Mutational analysis of a minibinder designed against FliH/HrpE

The target was the flagellar assembly protein FliH/type III secretion system HrpE from Thermoanaerobacterium.

Target sequence: MYRILKNEDCVNSAPVTIEKPRLEKVNELTNNKLDMDDSFKYLEFKKRLEKISIIQNEIIKTAKDEAENLIKKAKEIAEEIKENAKRDGYKEGYERGYVDGLNKGLEDGKGETYGLLAEAREIKEMIADEKRNLHKEIESDIVSTVIYCVKKIIDLNIEENKDLVINLVKKGLENYEASNVVTVRVSDEDYEFLTKNKDKLLKSLNFIDDVNIVRDISLDKYDCIVQTPSGMIDCGLKTQIESIREALKGVLNEQ

Starting binder sequence: MKKLTPEEKEIIKRYLRIALALAIVALIVEYFFGGDDDDGDFSMEDLVKKMDDAVKEFEDIYNNL

Predicted starting complex, target first:
Amino acid sequence: MYRILKNEDCVNSAPVTIEKPRLEKVNELTNNKLDMDDSFKYLEFKKRLEKISIIQNEIIKTAKDEAENLIKKAKEIAEEIKENAKRDGYKEGYERGYVDGLNKGLEDGKGETYGLLAEAREIKEMIADEKRNLHKEIESDIVSTVIYCVKKIIDLNIEENKDLVINLVKKGLENYEASNVVTVRVSDEDYEFLTKNKDKLLKSLNFIDDVNIVRDISLDKYDCIVQTPSGMIDCGLKTQIESIREALKGVLNEQ
Amino acid sequence: MKKLTPEEKEIIKRYLRIALALAIVALIVEYFFGGDDDDGDFSMEDLVKKMDDAVKEFEDIYNNL
């Protein structure tokens, strides 16, 4: 039986943790034996992800090799059909006497060749249609699934997500390089957290000497607007997720 | 190596889609939460590049099935 059947740590003082402990744990830095157990679970989760990736690569390689072999066989069959059609047309023309036989043989071979070319063109068009449909299907399914999963992961572990508002400000300002002081406008709930952790926020930001944290009752949790001398920057979770959604759509369409 | 049936190809296509989705989810989660480690911090531009690399690998395999 495997080690995962021994889950004393799940019974422990962390029942208030989210029901998905594998994804929750990294930011809980409480200093006790449970911290070491949580670190082990996270490391084991990463090892399992790596093993899954290796297996996926092996399956993908096998599928690619088989697909290439099928394509090669299909090309060989297409060439045999093409050569047989040319040979039959030429043979008939040779047997029909000089002038009329030659003209008839060329005409018959030309007709069979045009038929094969039309069939090849239809197959090429079907493959192109399948690639276009695949791109639309990938974009629709993958984008929606990815964004849904990301939102669920964020929602499932409030304690691991406490630092998220700090990271939202950090990520939203990643291209901002010149200001001494900015004003961070957040919800009432995030205001309390940021005010208690102002030093941590400042340490995460480059080129910023100080932050003014302002409560805005019109904002929801993880909404975040940063006011700078050059304008306002929306660092909110919804805005950043939408930016990632659009980037992912762009990456999928460039293919 | 044994040949792939049409049914096996469809199963592999489903796994490839799931694998791509999981890889991209992991990248996005790391983008938002990876700041605990100095080496784990990366920009939106880096995230887009990593997603693009994953998609290119997926398409190379998927289109050759």
């Amino acid at each position: 039986m495997y080690r995962i059947l021994k889950n004393e740590d799940c019974v422990n003082s962390a029942p208030v943790t989210i029901e998905k402990p594998r994804l929750e744990k990294v930011n809980e830095l409480t200093n006790n034996k449970l911290d070491m157990d949580d670190s082990f679970k996270y490391l084991e989760f990463k090892k399992r992800l790596e093993k899954i990736s290796i297996i996926q690569n092996e399956i993908i390689k096998t599928a690619k090799d088989e697909a290439e072999n099928l394509i090669k066989k299909a090309k060989e069959i297409a060439e045999e059909i093409k050569e047989n059609a040319k040979r039959d047309g030429y043979k008939e023309g040779y047997e029909r006497g000089y002038v009329d036989g030659l003209n008839k043989g060329l005409e018959d071979g030309k007709g069979e060749t045009y038929g094969l070319l039309a069939e090849a063109r239809e197959i090429k068009e079907m493959i192109a249609d399948e690639k276009r449909n695949l791109h639309k299907e990938i974009e629709s399914d993958i984008v929606s699934t990815v964004i849904y999963c990301v939102k669920k992961i964020i929602d499932l572990n409030i304690e691991e997500n406490k630092d998220l508002v700090i990271n939202l400000v950090k990520k939203g300002l990643e291209n901002y390089e010149a200001s001494n002081v900015v004003t961070v406008r957040v919800s009432d709930e995030d205001y309390e957290f940021l005010t208690k952790n102002k030093d941590k926020l400042l340490k995460s930001l480059n080129f910023i000497d100080d932050v003014n944290i302002v409560r805005d009752i019109s904002l929801d949790k993880y909404d975040c607007i940063v006011q700078t001398p050059s304008g306002m920057i929306d660092c909110g979770l919804k805005t950043q997720i939408e930016s990632i959604r659009e980037a992912l759509k762009g990456v999928l369409n460039e293919q | 190596m044994k040949k792939l049936t049409p049914e096996e190809k469809e199963i592999i296509k489903r796994y490839l889609r799931i694998a791509l989705a999981l890889a991209i989810v992991a990248l996005i989660v790391e983008y938002f939460f990876g700041g605990d480690d100095d080496d784990g911090d990366f920009s939106m531009e880096d995230l887009v590049k990593k997603m693009d690399d994953a998609v290119k690998e997926f398409e190379d395999i998927y289109n050759n099935l």

All structures and outcomes below were predicted rather than measured, and real binding may differ.

(1) Variant D60Y had a predicted affinity similar to that of the starting design. Neither aspartate nor tyrosine at this position in the binder's second helix engaged the target consistently. The binder moved somewhat, bringing its Y15 and L22 against target I60 and Q56, respectively, while its D41 lost a salt bridge to target K170. The starting design remained the current lead.

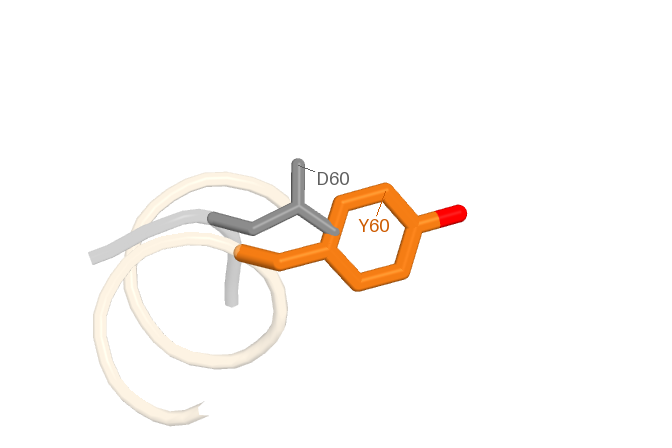
D60Y, with the old side chain in gray and the new in orange; target residues, blue in the close-ups, are too distant to appear here. Here and below, any dashes link polar atoms that lie close in one sampled model; only those that persist from model to model count as bonds in the text.

(2) E59R was a probable improvement in predicted binding. The glutamate, in the second helix, had only grazed target L252, whereas the arginine hydrogen-bonded to that residue's backbone as the binder adjusted its position. L252 lies near the end of a target helix, where exposed carbonyl groups would plausibly suit a positive hydrogen-bond donor better than an acid. This variant became the current lead.

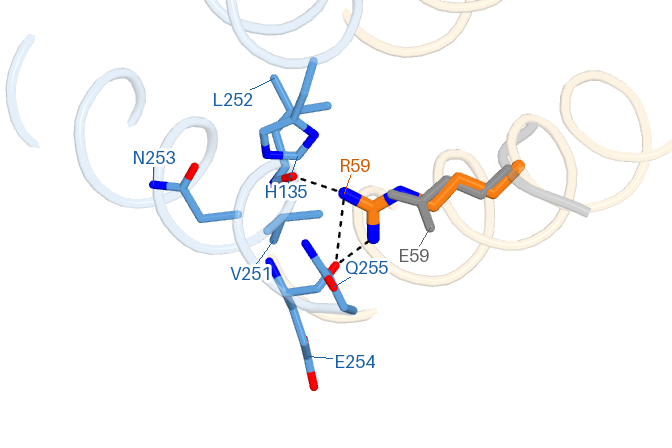
E59R, with target H135 and V251 through Q255.

(3) Introduced into the current lead, E7Y/Y15Q conserved the predicted affinity. Both positions lie in the binder's first helix. Position 7 stayed clear of the target, and the glutamine lost the faint contact that Y15 had made with target A63. Although the binder adopted a different placement, neither original side chain seemed essential. The pair was not retained.

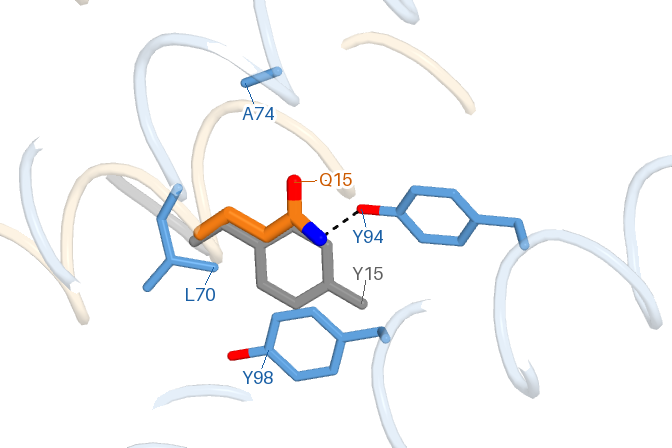
Y15Q from the E7Y/Y15Q variant, with target L70, A74, Y94 and Y98.

(4) In the model, D37S/R59K left the binder no better or worse at binding. Loop position 37 had no lasting contact in either form. Lysine at 59 kept the hydrogen bond to the backbone of target L252 and added one to that of E254, suggesting that either basic residue could serve. Binder L20 and Y62 meanwhile drew away from target I142 and L134, respectively. R59 was kept.

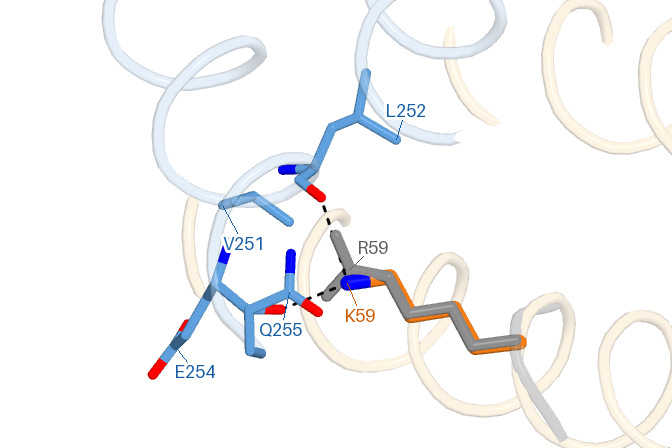
R59K from the D37S/R59K variant, with target V251, L252, E254 and Q255.

(5) Variant A26K matched the current lead in predicted affinity. The alanine, in the first helix, had only brushed target I52, and the lysine found no stable partner. The long, charged side chain was presumably accommodated because it could reach solvent. It was not adopted.

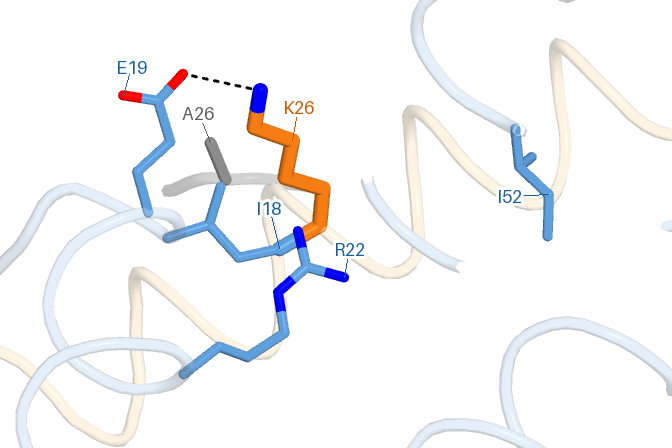
A26K, with target I18, E19, R22 and I52.

(6) Y15H/I28L was a probable impairment of binding in the model. Histidine lost the tyrosine's marginal contact with target A63, while leucine, further along the first helix, lay against target V150 and I244 just as isoleucine had. Binder Y62 also lost contact with target L134. Since position 15 had accepted glutamine, a poorer fit of leucine's differently branched side chain was a plausible cause, but neither mutation was tested alone. Both were discarded.

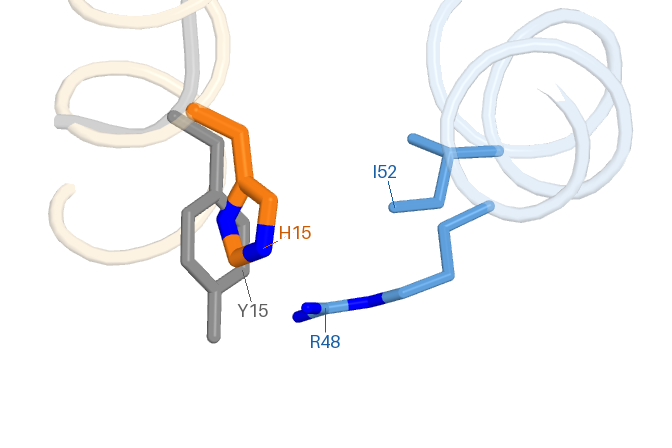
Y15H from the Y15H/I28L variant, with target R48 and I52.

(7) Together, A21I/I24L improved the predicted affinity. A21, in the first helix, had scarcely reached target T145 and V146; isoleucine rested against both and extended to I142. Leucine at 24 preserved the contacts with target V146 and L248. Fuller coverage of this largely nonpolar surface by I21 offered the simplest explanation, although the contribution of L24 could not be separated from it. The variant, still carrying R59, became the current lead.

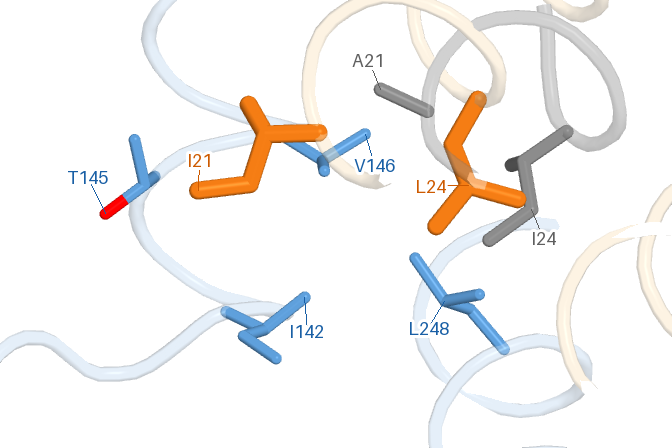
A21I/I24L, with target I142, T145, V146 and L248.

(8) In the model, I11E/R14F appeared to bind neither better nor worse. Glutamate gave up the nonpolar contact between binder I11 and target L70, and position 14, also in the first helix, lacked a consistent partner before and after. Binder D52 no longer lay near the like-charged target E254. That relief may have offset the loss, or the L70 contact may have mattered little. Neither mutation was kept.

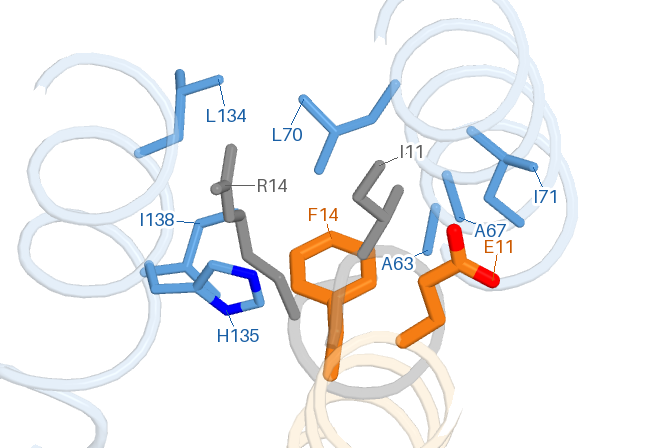
I11E/R14F, with nearby target residues including A67, L70, I71 and I138.

(9) Variant R14F/A26K was similar to the current lead in predicted affinity. The phenylalanine again found no stable contact, and the lysine again lost the alanine's light touch on target I52. The binder settled in a different arrangement, but as before, neither position appeared to contribute much. The current lead was unchanged.

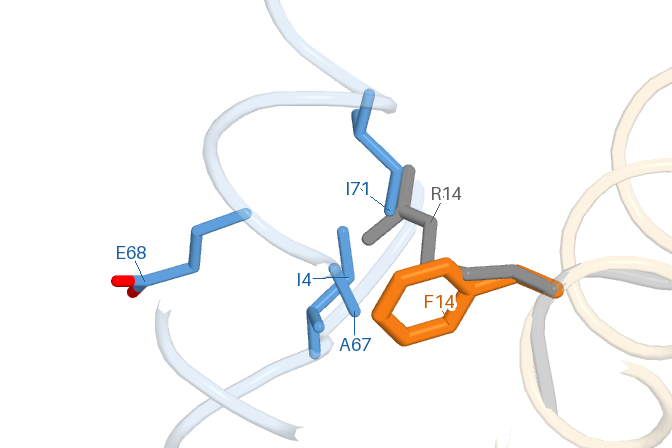
R14F from the R14F/A26K variant, with target I4, A67, E68 and I71.

(10) K13R/V25T probably made no difference to modelled binding. Position 13, in the first helix, remained out of contact. V25 had nestled against target V146, C149 and V150, whereas threonine retained only C149. Threonine has nearly the shape of valine, which may explain why a hydroxyl group was tolerated on this nonpolar surface. The pair was set aside.

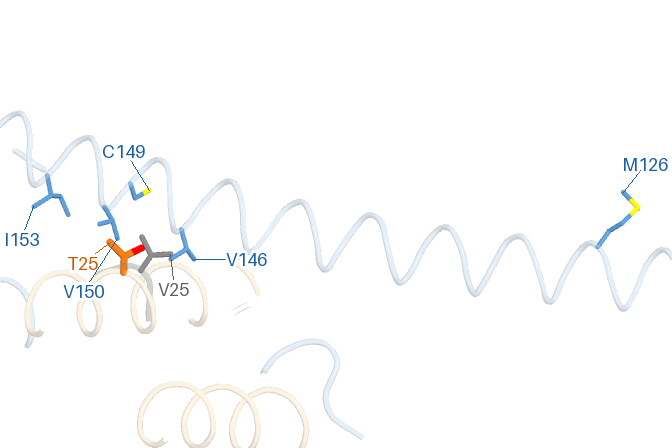
V25T from the K13R/V25T variant, with target M126, V146, C149, V150 and I153.

(11) Introduced into the current lead, L20W severely compromised the predicted affinity. The leucine, in the first helix, had made only glancing contact with target I142 and L252, and the tryptophan pressed against both as the binder shifted. The contacts alone did not explain the loss. The bulky, rigid indole may have crowded the space between these target helices and disturbed the neighboring fit. L20 was retained.

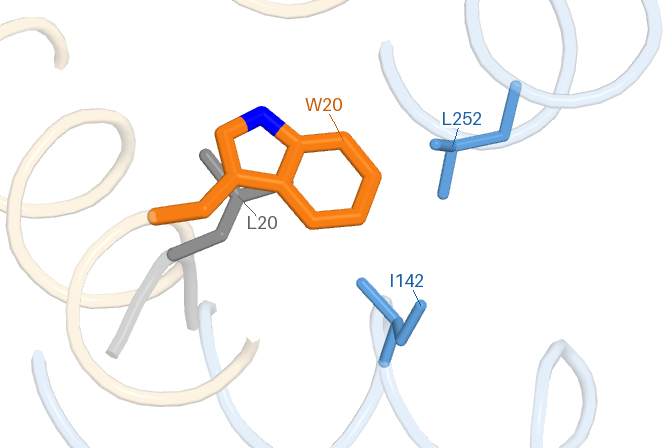
L20W, with target I142 and L252.

(12) In the model, R17I/S43M left binding essentially unchanged. Isoleucine in the first helix lay against target I142, as arginine had, and methionine in the loop made fuller contact with target E174 than serine did. Binder Y31 gained a backbone hydrogen bond with target K171, binder F32 reached target I154, and binder R59 formed a salt bridge with target E139. The loss of the salt bridge from binder D41 to target K171 may have balanced these gains. The pair was not carried forward.

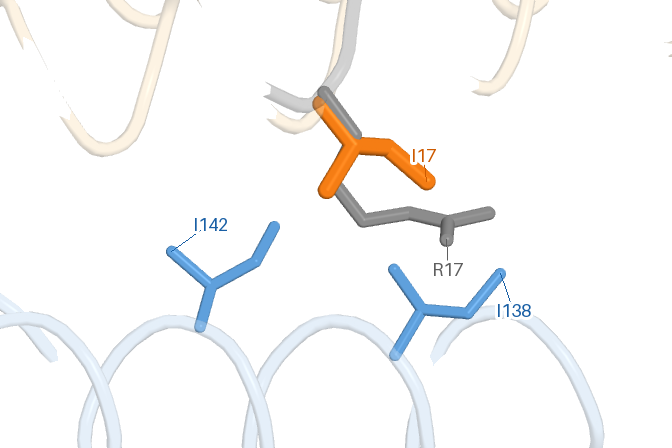
R17I from the R17I/S43M variant, with target I138 and I142.

(13) Variant V25T had about the same predicted affinity as the current lead. Threonine again kept the contact with target C149 and lost those with V146 and V150, while binder R59 came to rest against target L252. This showed that the tolerance seen in trial 10 did not depend on K13R. Valine was kept.

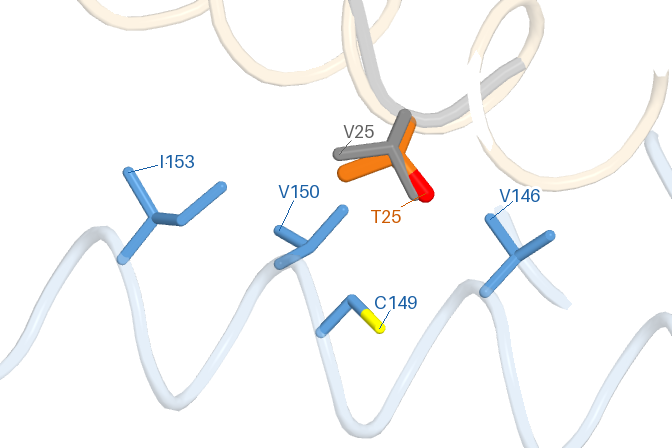
V25T, with target V146, C149, V150 and I153.

(14) Y15E was probably neutral for predicted binding. In the current lead, the tyrosine lay against target A63 and E66; the glutamate instead met target L70 in a differently placed binder. Together with trial 3, this suggested that an aromatic ring was dispensable here. The mutation was not adopted.

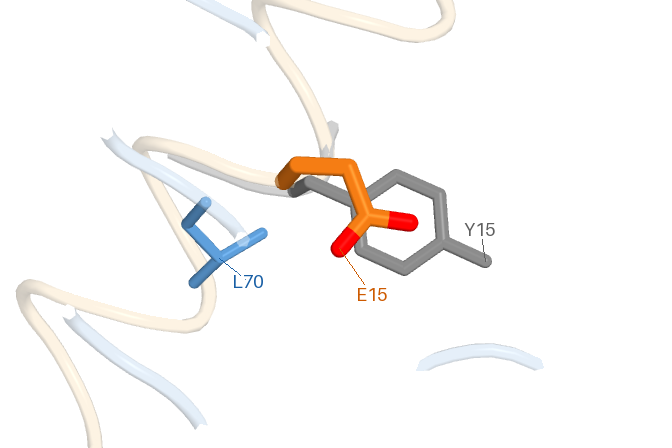
Y15E, with target L70.

(15) Introduced into the binder's loop, G35W conserved the predicted affinity. Glycine had made no lasting contact, whereas tryptophan reached target L49, and binder R59 gained a salt bridge with target E139. The loop evidently had room for a large ring, but the added contacts brought no clear benefit, perhaps because they were exposed. Glycine was retained.

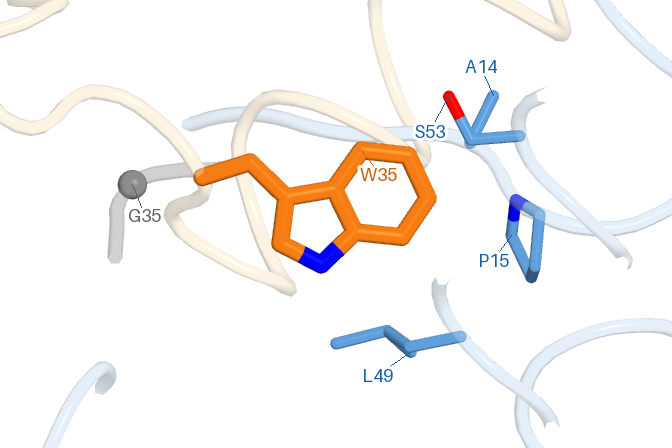
G35W, with target A14, P15, L49 and S53.

(16) In the model, L22I left the binder no stronger or weaker. Leucine, in the first helix, had skimmed target I59, and after a shift the isoleucine skimmed target K124 instead. Such slight, interchangeable contacts suggested a peripheral position. The current lead stood.

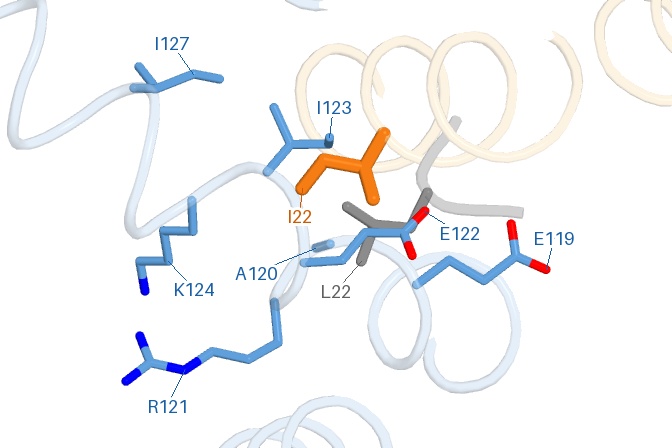
L22I, with target residues including E119, I123, K124 and I127.

The best design overall was that of trial 7, A21I/I24L/E59R, which had a confidently modelled interface and was predicted to bind better than the starting design.

Final binder sequence: MKKLTPEEKEIIKRYLRIALILALVALIVEYFFGGDDDDGDFSMEDLVKKMDDAVKEFRDIYNNL

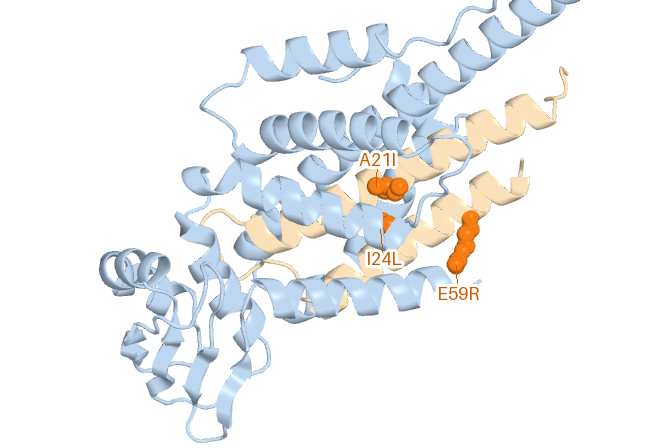
The final complex, with the target in pale blue, the binder in pale orange and the mutated side chains as orange spheres.

The predictions favored a binder with a well-fitted nonpolar face. Binder I21, L24, V25, I28 and V29 covered the target helix from I142 to I153, with L24 and I28 also reaching target L248 and I244. Medium-sized aliphatic side chains suited this surface, although position 25 accepted threonine. Binder Y31, F32 and F33 extended the interface, with the aromatic ring of F32 among target L164, L168, L237, I241 and I244. Binder M44, L47, M51 and V55 lined the target from I244 to L252, and the acidic D41 paired with target K170 and K171. These aromatic, second-helix and loop anchors were never mutated, so their importance was inferred from contacts alone.

The predictions also favored a basic hydrogen-bond donor at binder position 59, facing the target backbone around L252, and isoleucine at 21 combined with leucine at 24. They argued strongly against tryptophan at 20, and against combining histidine at 15 with leucine at 28. Added bulk at peripheral positions such as 14, 35 and 60 offered no predicted gain.